Substitutions in a minibinder against a DUF5615 protein

The target is a DUF5615 domain-containing protein from the Bacteroidota/Chlorobiota group.

Target sequence: MNWLVDAQLPPHLCKWLKIKGDYCIHVSELPSGIQLPDETLWQYAKKENLIIISKDRDFFDFSILRGSPPQILYINVGNCSNDRLLKIMNHVWKETIKAFAAGNSLVIITQSGIQKF

Starting binder sequence: SVRIVREELEGQIAFDEQTAEEYEALLRSGSASEREQRRLERLIKSLKIAIPEKRRELRRARAEERRNQ

The predicted pose of the binder on its target:
């Protein structure tokens, strides 16, 4: 799977995804990427066949209103450390990947599990 | 722990209720396209099924939390 990691998430998340054998780019690696509007990031991910990982509610709303592509991984864990986020993601990762492979447009990661749409 | 499960369920219910309310208002406004209307209606229906299920889970978690006190 190929991923686009939004600005509010750490670049270390891309390293974690690459270790799993996936392609990953953080928005900071794009020209003016941190300054790009959410609409532009959404269109870029659609064109490049990337799954967006973000904490921004706008991408949840885009997924509901527009559907996939792109698929969206919405991070809704509240305030937590990057280490805690990675522990949560490790715990749910097999189920998350299975959901995207089954064609779900949106997966939400919470502290206790996932929701699928 | 049971407390963490309870707090997460409370948050999920609040998120689902707010989302349903917001999207019902969007439908009433008439600004959504026909395709968007169908997607919103499907989501709202799903939330109206899930919210009562989560409320039942929440009641069980609260009861278990009280027993552990």

Every structure, gain and loss described here is a computational estimate rather than a measurement.

In the binder's first helix, D16 grazes target Q115, while Y23 hydrogen-bonds to target D61 and rests against I64. Do D16S and Y23Q tighten or loosen the modelled complex?

They loosen it, and the starting design remains the current lead. The mutant cannot be placed reliably, perhaps because glutamine lacks tyrosine's reach and broad ring.

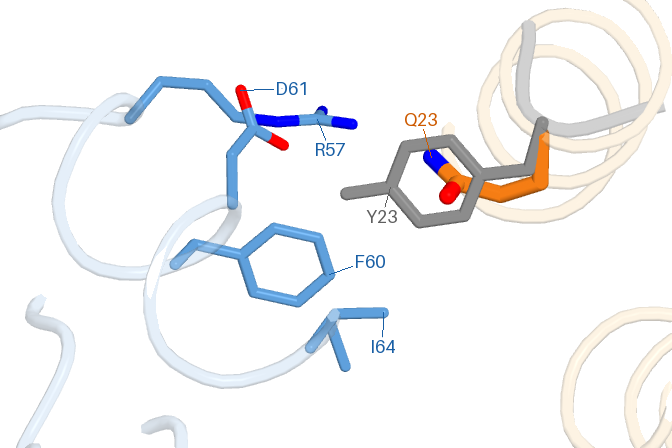
Y23Q is overlaid on the earlier pose, with the old side chain gray, the new one orange and target R57, F60, D61 and I64 blue. The close-ups each come from a single predicted structure, whose polar contacts are dashed; some don't hold up in repeat predictions, and the text doesn't count them.

Earlier in that helix, binder E8 lies against target Q111 and S112, and binder Q12 hydrogen-bonds to S112. Would you keep or drop a mutant with E8G and Q12D?

Keep it, since predicted binding improves greatly and it becomes the current lead. G8 only skims target Q111, but D12 hydrogen-bonds to both T110 and S112, and binder K54 gains a bond to target Q115. A short carboxylate seems well suited to the two hydroxyls, though losing the glutamate may also help.

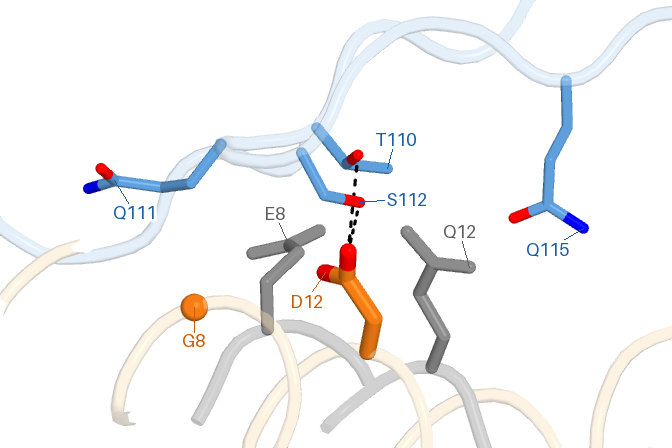
Q12D and E8G appear beside target T110, Q111, S112 and Q115.

Binder D12 bonds to target T110 and S112, and a turn later F15 meets target F60, Y74 and N76. Do D12S and F15A improve or worsen predicted binding?

They worsen it sharply, leaving no dependable binding geometry. Serine probably cannot reproduce aspartate's bonds, and alanine offers little contact surface.

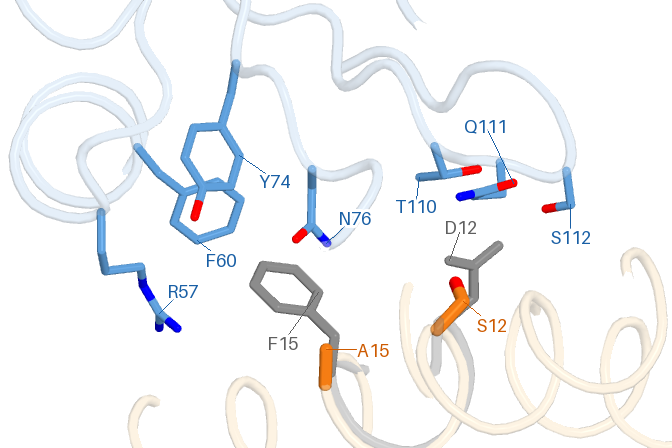
D12S and F15A are overlaid on the earlier pose near target F60, Y74, N76, T110 and S112.

Binder Y23 touches target F60 and I64 and bonds to D61, while nearby L26 brushes target L65. True or false: with Y23V and L26I, the binder is predicted to bind less well than the current lead?

True, by a wide margin, and its placement is uncertain. Valine cannot supply the tyrosine's hydrogen bond, and both new residues branch near the backbone, which may unsettle the helix.

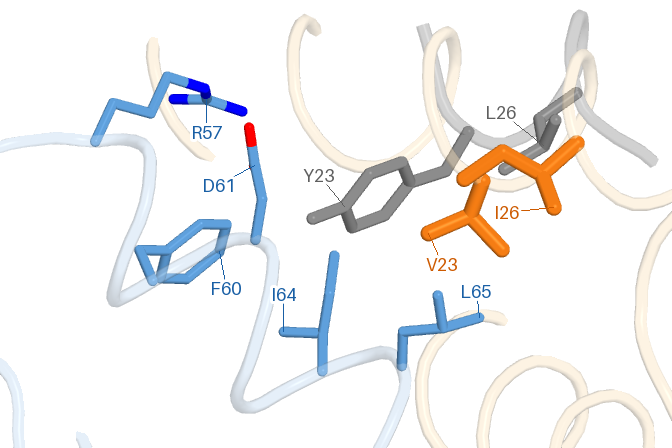
Y23V and L26I are shown with target F60, D61, I64 and L65.

Binder E22 forms a salt bridge with target R57, beside Y23's contacts with target F60, D61 and I64. Would E22M with Y23L be expected to mature affinity?

No, predicted affinity erodes badly, and no convincing complex emerges. The likely cost is that neither nonpolar replacement can pair with the charged R57 or D61.

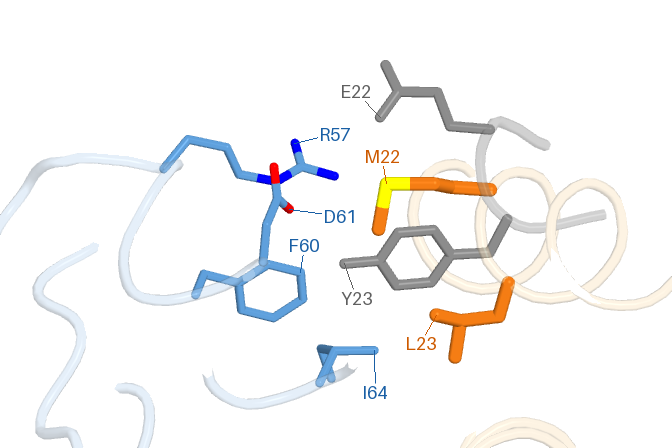
Y23L and E22M are shown with target R57, F60, D61 and I64.

Binder D16 makes only glancing contact with target Q115, and E36, in the second helix, leans on target L65. How would D16F and E36Q change the modelled interaction?

They would strengthen it, and both pass into the current lead. F16 settles against target T110, while Q36 stays on L65. Binder D12 gains a hydrogen bond to the target backbone at Q111, as R39 does at S63 and I64, although binder T19, L40 and K54 lose contacts. Added ring packing and less charge beside a leucine are both plausible contributors.

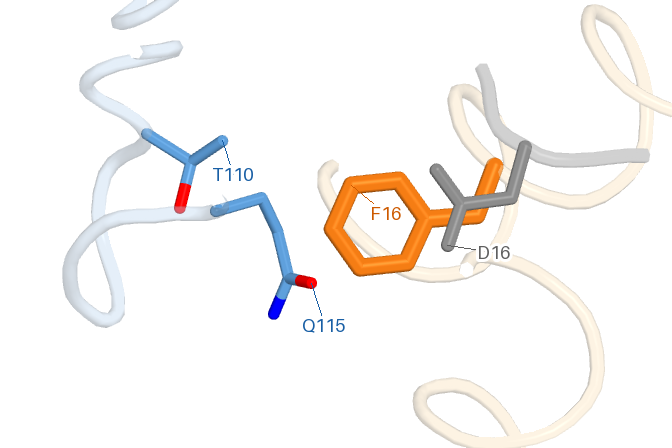
D16F appears beside target T110 and Q115.

Binder Y23 and the second helix's L43 share target F60 and I64, with Y23 also bonding to target D61 and L43 reaching F117. In the model, do Y23R and L43Y make the complex tighter or looser?

They make it looser. R23 forms a salt bridge with target D61 but sits near the positive R57, and Y43 contacts target I64, L106 and F117. Charge repulsion and the loss of both residues' packing against F60 may outweigh the gains.

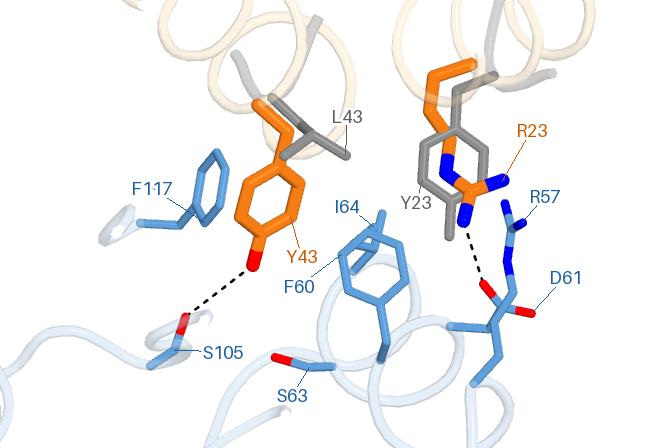
L43Y and Y23R are drawn with target R57, F60, D61, I64 and F117.

Binder D12 now bonds to target T110, S112 and the backbone of the Q111–S112 loop. In the second helix, R39 bonds to the target backbone at S63 and I64. Is a mutant with D12A and R39Y one to keep or drop?

Drop it, as predicted binding suffers heavily and the binder finds no reliable position. Alanine's side chain cannot hydrogen-bond, and tyrosine probably cannot match arginine as a donor to backbone carbonyls.

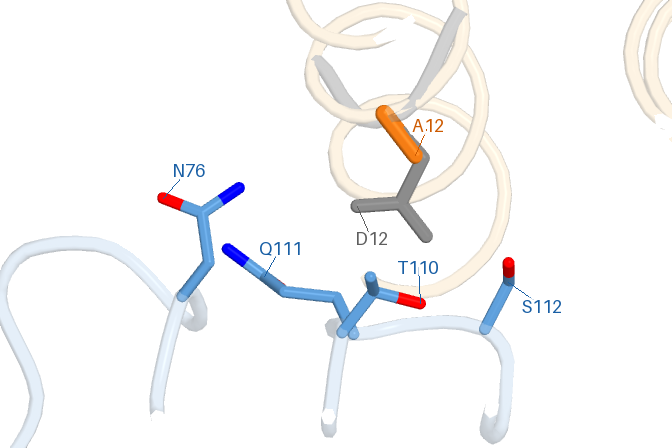
D12A is overlaid on the earlier pose near target N76, T110, Q111 and S112.

Two turns beyond binder R39, with its bonds to target S63 and I64, S46 lightly touches target Q115 and K116. Can you tell whether R39Y and S46Y help or harm predicted binding?

They harm it severely, and the arrangement is again uncertain. Losing arginine's backbone bonds would explain both R39Y mutants, though a bulky ring at 46 could also crowd the interface.

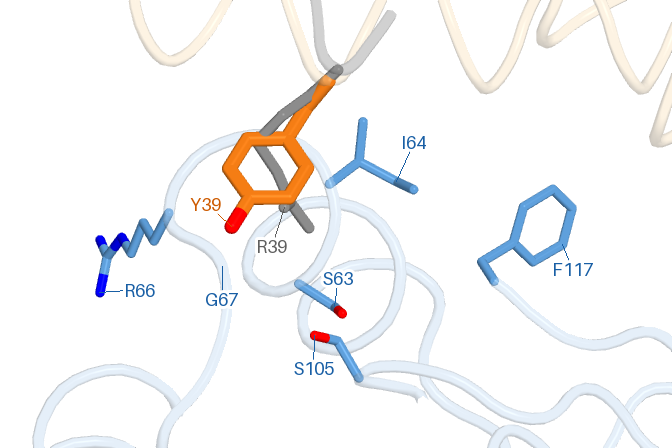
R39Y is shown with target S63, I64, R66 and F117.

In the binder's first helix, F16 rests on target T110 and T19 on target F60. True or false: F16N with T19Y lowers predicted affinity relative to the current lead?

True, and the fall is large. N16 hydrogen-bonds to target Q115 and Y19 meets R57 and F60, but binder D12 loses its backbone bonds and Y23 leaves target I64. The new contacts seem to come at the expense of more useful ones.

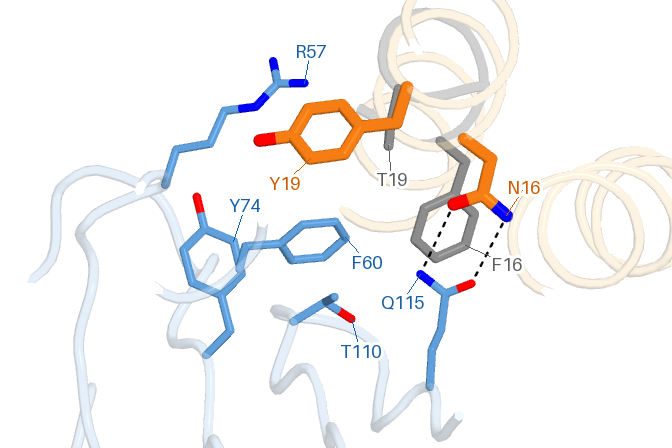
T19Y and F16N appear with target R57, F60, T110 and Q115.

Binder F15 now lies against target Y74 and N76, while L40, in the second helix, scarcely reaches target I64 and L65. Would F15R with L40S count as affinity-maturing in the model?

Yes, predicted affinity rises greatly, making this the current lead. R15 lies against target V77, S40 stays marginal, and binder K54 loses its packing with target S112. These contacts do not explain so large a gain.

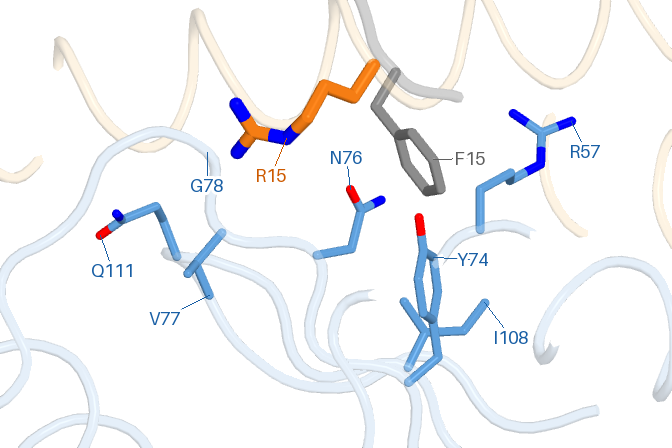
F15R is drawn with target Y74, N76, V77 and G78.

Binder E22 still pairs with target R57, and Y23 still spans target F60, D61 and I64. What would E22D and Y23H do to the predicted interaction?

They would weaken it greatly, leaving no trustworthy placement. The acid and the aromatic ring are retained in kind, but both side chains are shorter, suggesting that reach matters here.

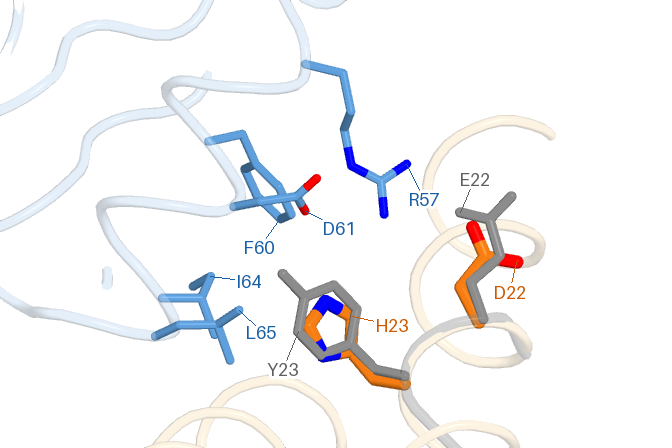
Y23H and E22D are overlaid on the earlier pose near target R57, F60, D61 and I64.

In the binder's first helix, L9 sits against target S112, and F16 against target T110 and Q115. Do L9N and F16H tighten or loosen the computed complex?

They loosen it considerably. N9 hardly reaches S112, and H16 hydrogen-bonds to Q115 but leaves T110. As with F16N, a polar bond seems a poor exchange for phenylalanine's packing.

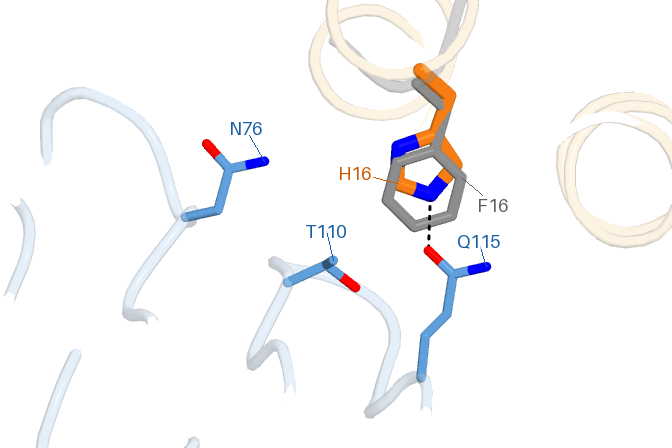
F16H appears beside target N76, T110 and Q115.

Binder D12 bonds along target T110 to S112, and R15 contacts target V77. Would you carry D12N and R15Q forward or drop them?

Drop them, because predicted binding falls steeply. N12 bonds to the target backbone at N76 and Q111, and Q15 bonds to N76, but position 12's bonds to T110 and S112 disappear. A neutral amide apparently suits those hydroxyls less well than a carboxylate, though removing arginine may share the blame.

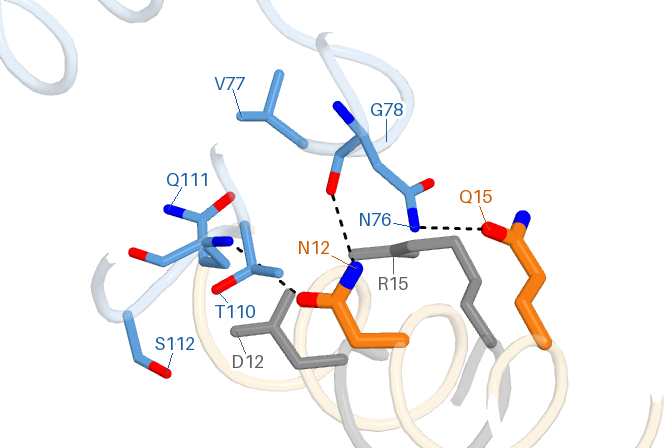
D12N and R15Q are shown with target N76, V77, T110, Q111 and S112.

Binder Y23 engages target F60, D61 and I64, whereas L26 only just reaches target L65. Is predicted binding better or worse with Y23H and L26W?

It is much worse. W26 makes fuller contact with L65, and binder R15 gains a bond to target N76's backbone, but H23 retains only I64. The additions probably cannot repay the loss of F60 and D61.

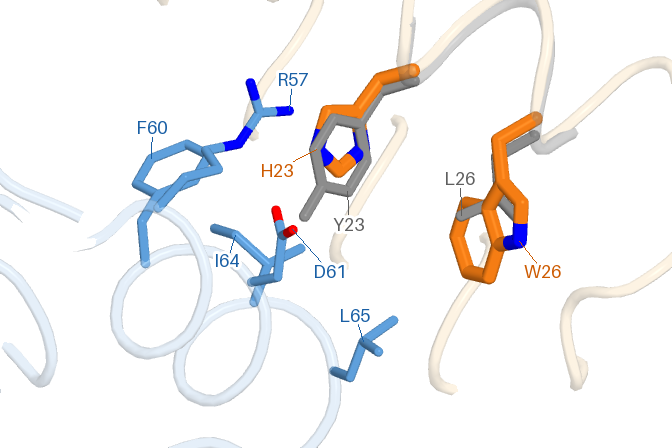
Y23H and L26W are drawn with target F60, D61, I64 and L65.

Binder R15 rests against target V77, and Y23 covers target F60 and I64 while bonding to D61. True or false: R15L with Y23R is expected to bind less well than the current lead?

True, far less well, with no reliable complex to inspect. Arginine at 23 may again be repelled by target R57, and leucine may forfeit whatever R15 contributes.

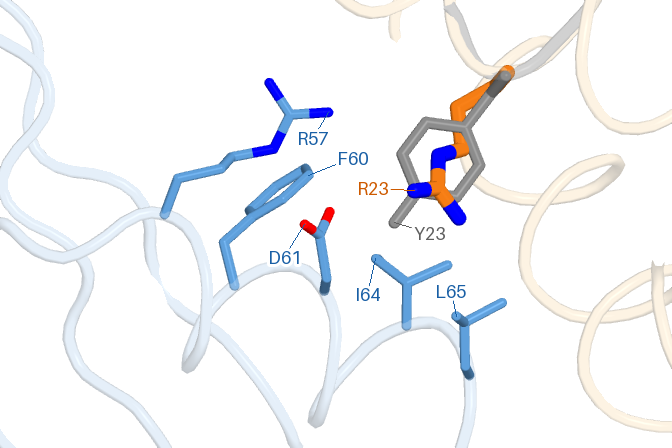
Y23R is overlaid on the earlier pose near target R57, F60, D61 and I64.

The best design overall carries E8G, Q12D, F15R, D16F, E36Q and L40S. It is predicted to bind far better than the start, with a confidently modelled interface.

Final binder sequence: SVRIVREGLEGDIARFEQTAEEYEALLRSGSASERQQRRSERLIKSLKIAIPEKRRELRRARAEERRNQ

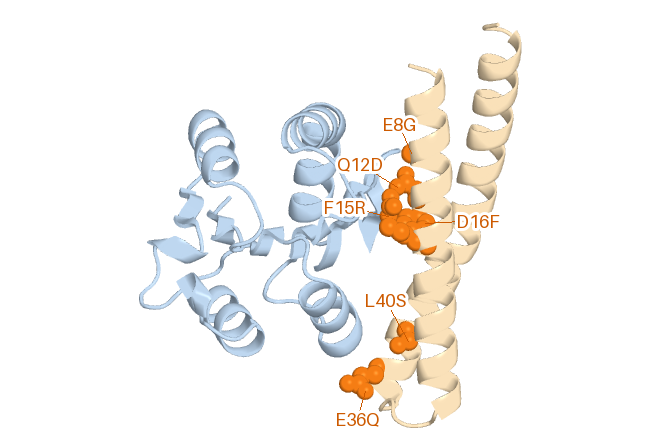
The final complex shows the target in pale blue and the binder in pale orange, with side chains that differ from the start as orange spheres.

Because the substitutions come in pairs, preferences at single positions are inferences. In the binder's first helix, the predictions favor aspartate at 12 to hydrogen-bond with target T110 to S112, arginine at 15 beside V77, and phenylalanine at 16 against T110 and Q115. Further along, they favor glutamate at 22 for target R57 and tyrosine at 23 to cover F60 and I64 while bonding to D61. In the second helix, they favor keeping arginine at 39 for the target backbone at S63 and I64, and leucine at 43 against F60, I64 and F117. Binder positions 8 and 40 accept small residues.

The predictions argue against replacing binder D12 or Y23, bringing positive charge close to target R57 from position 23, trading F16 for a polar residue, or putting bulky tyrosines at 19, 39, 43 or 46.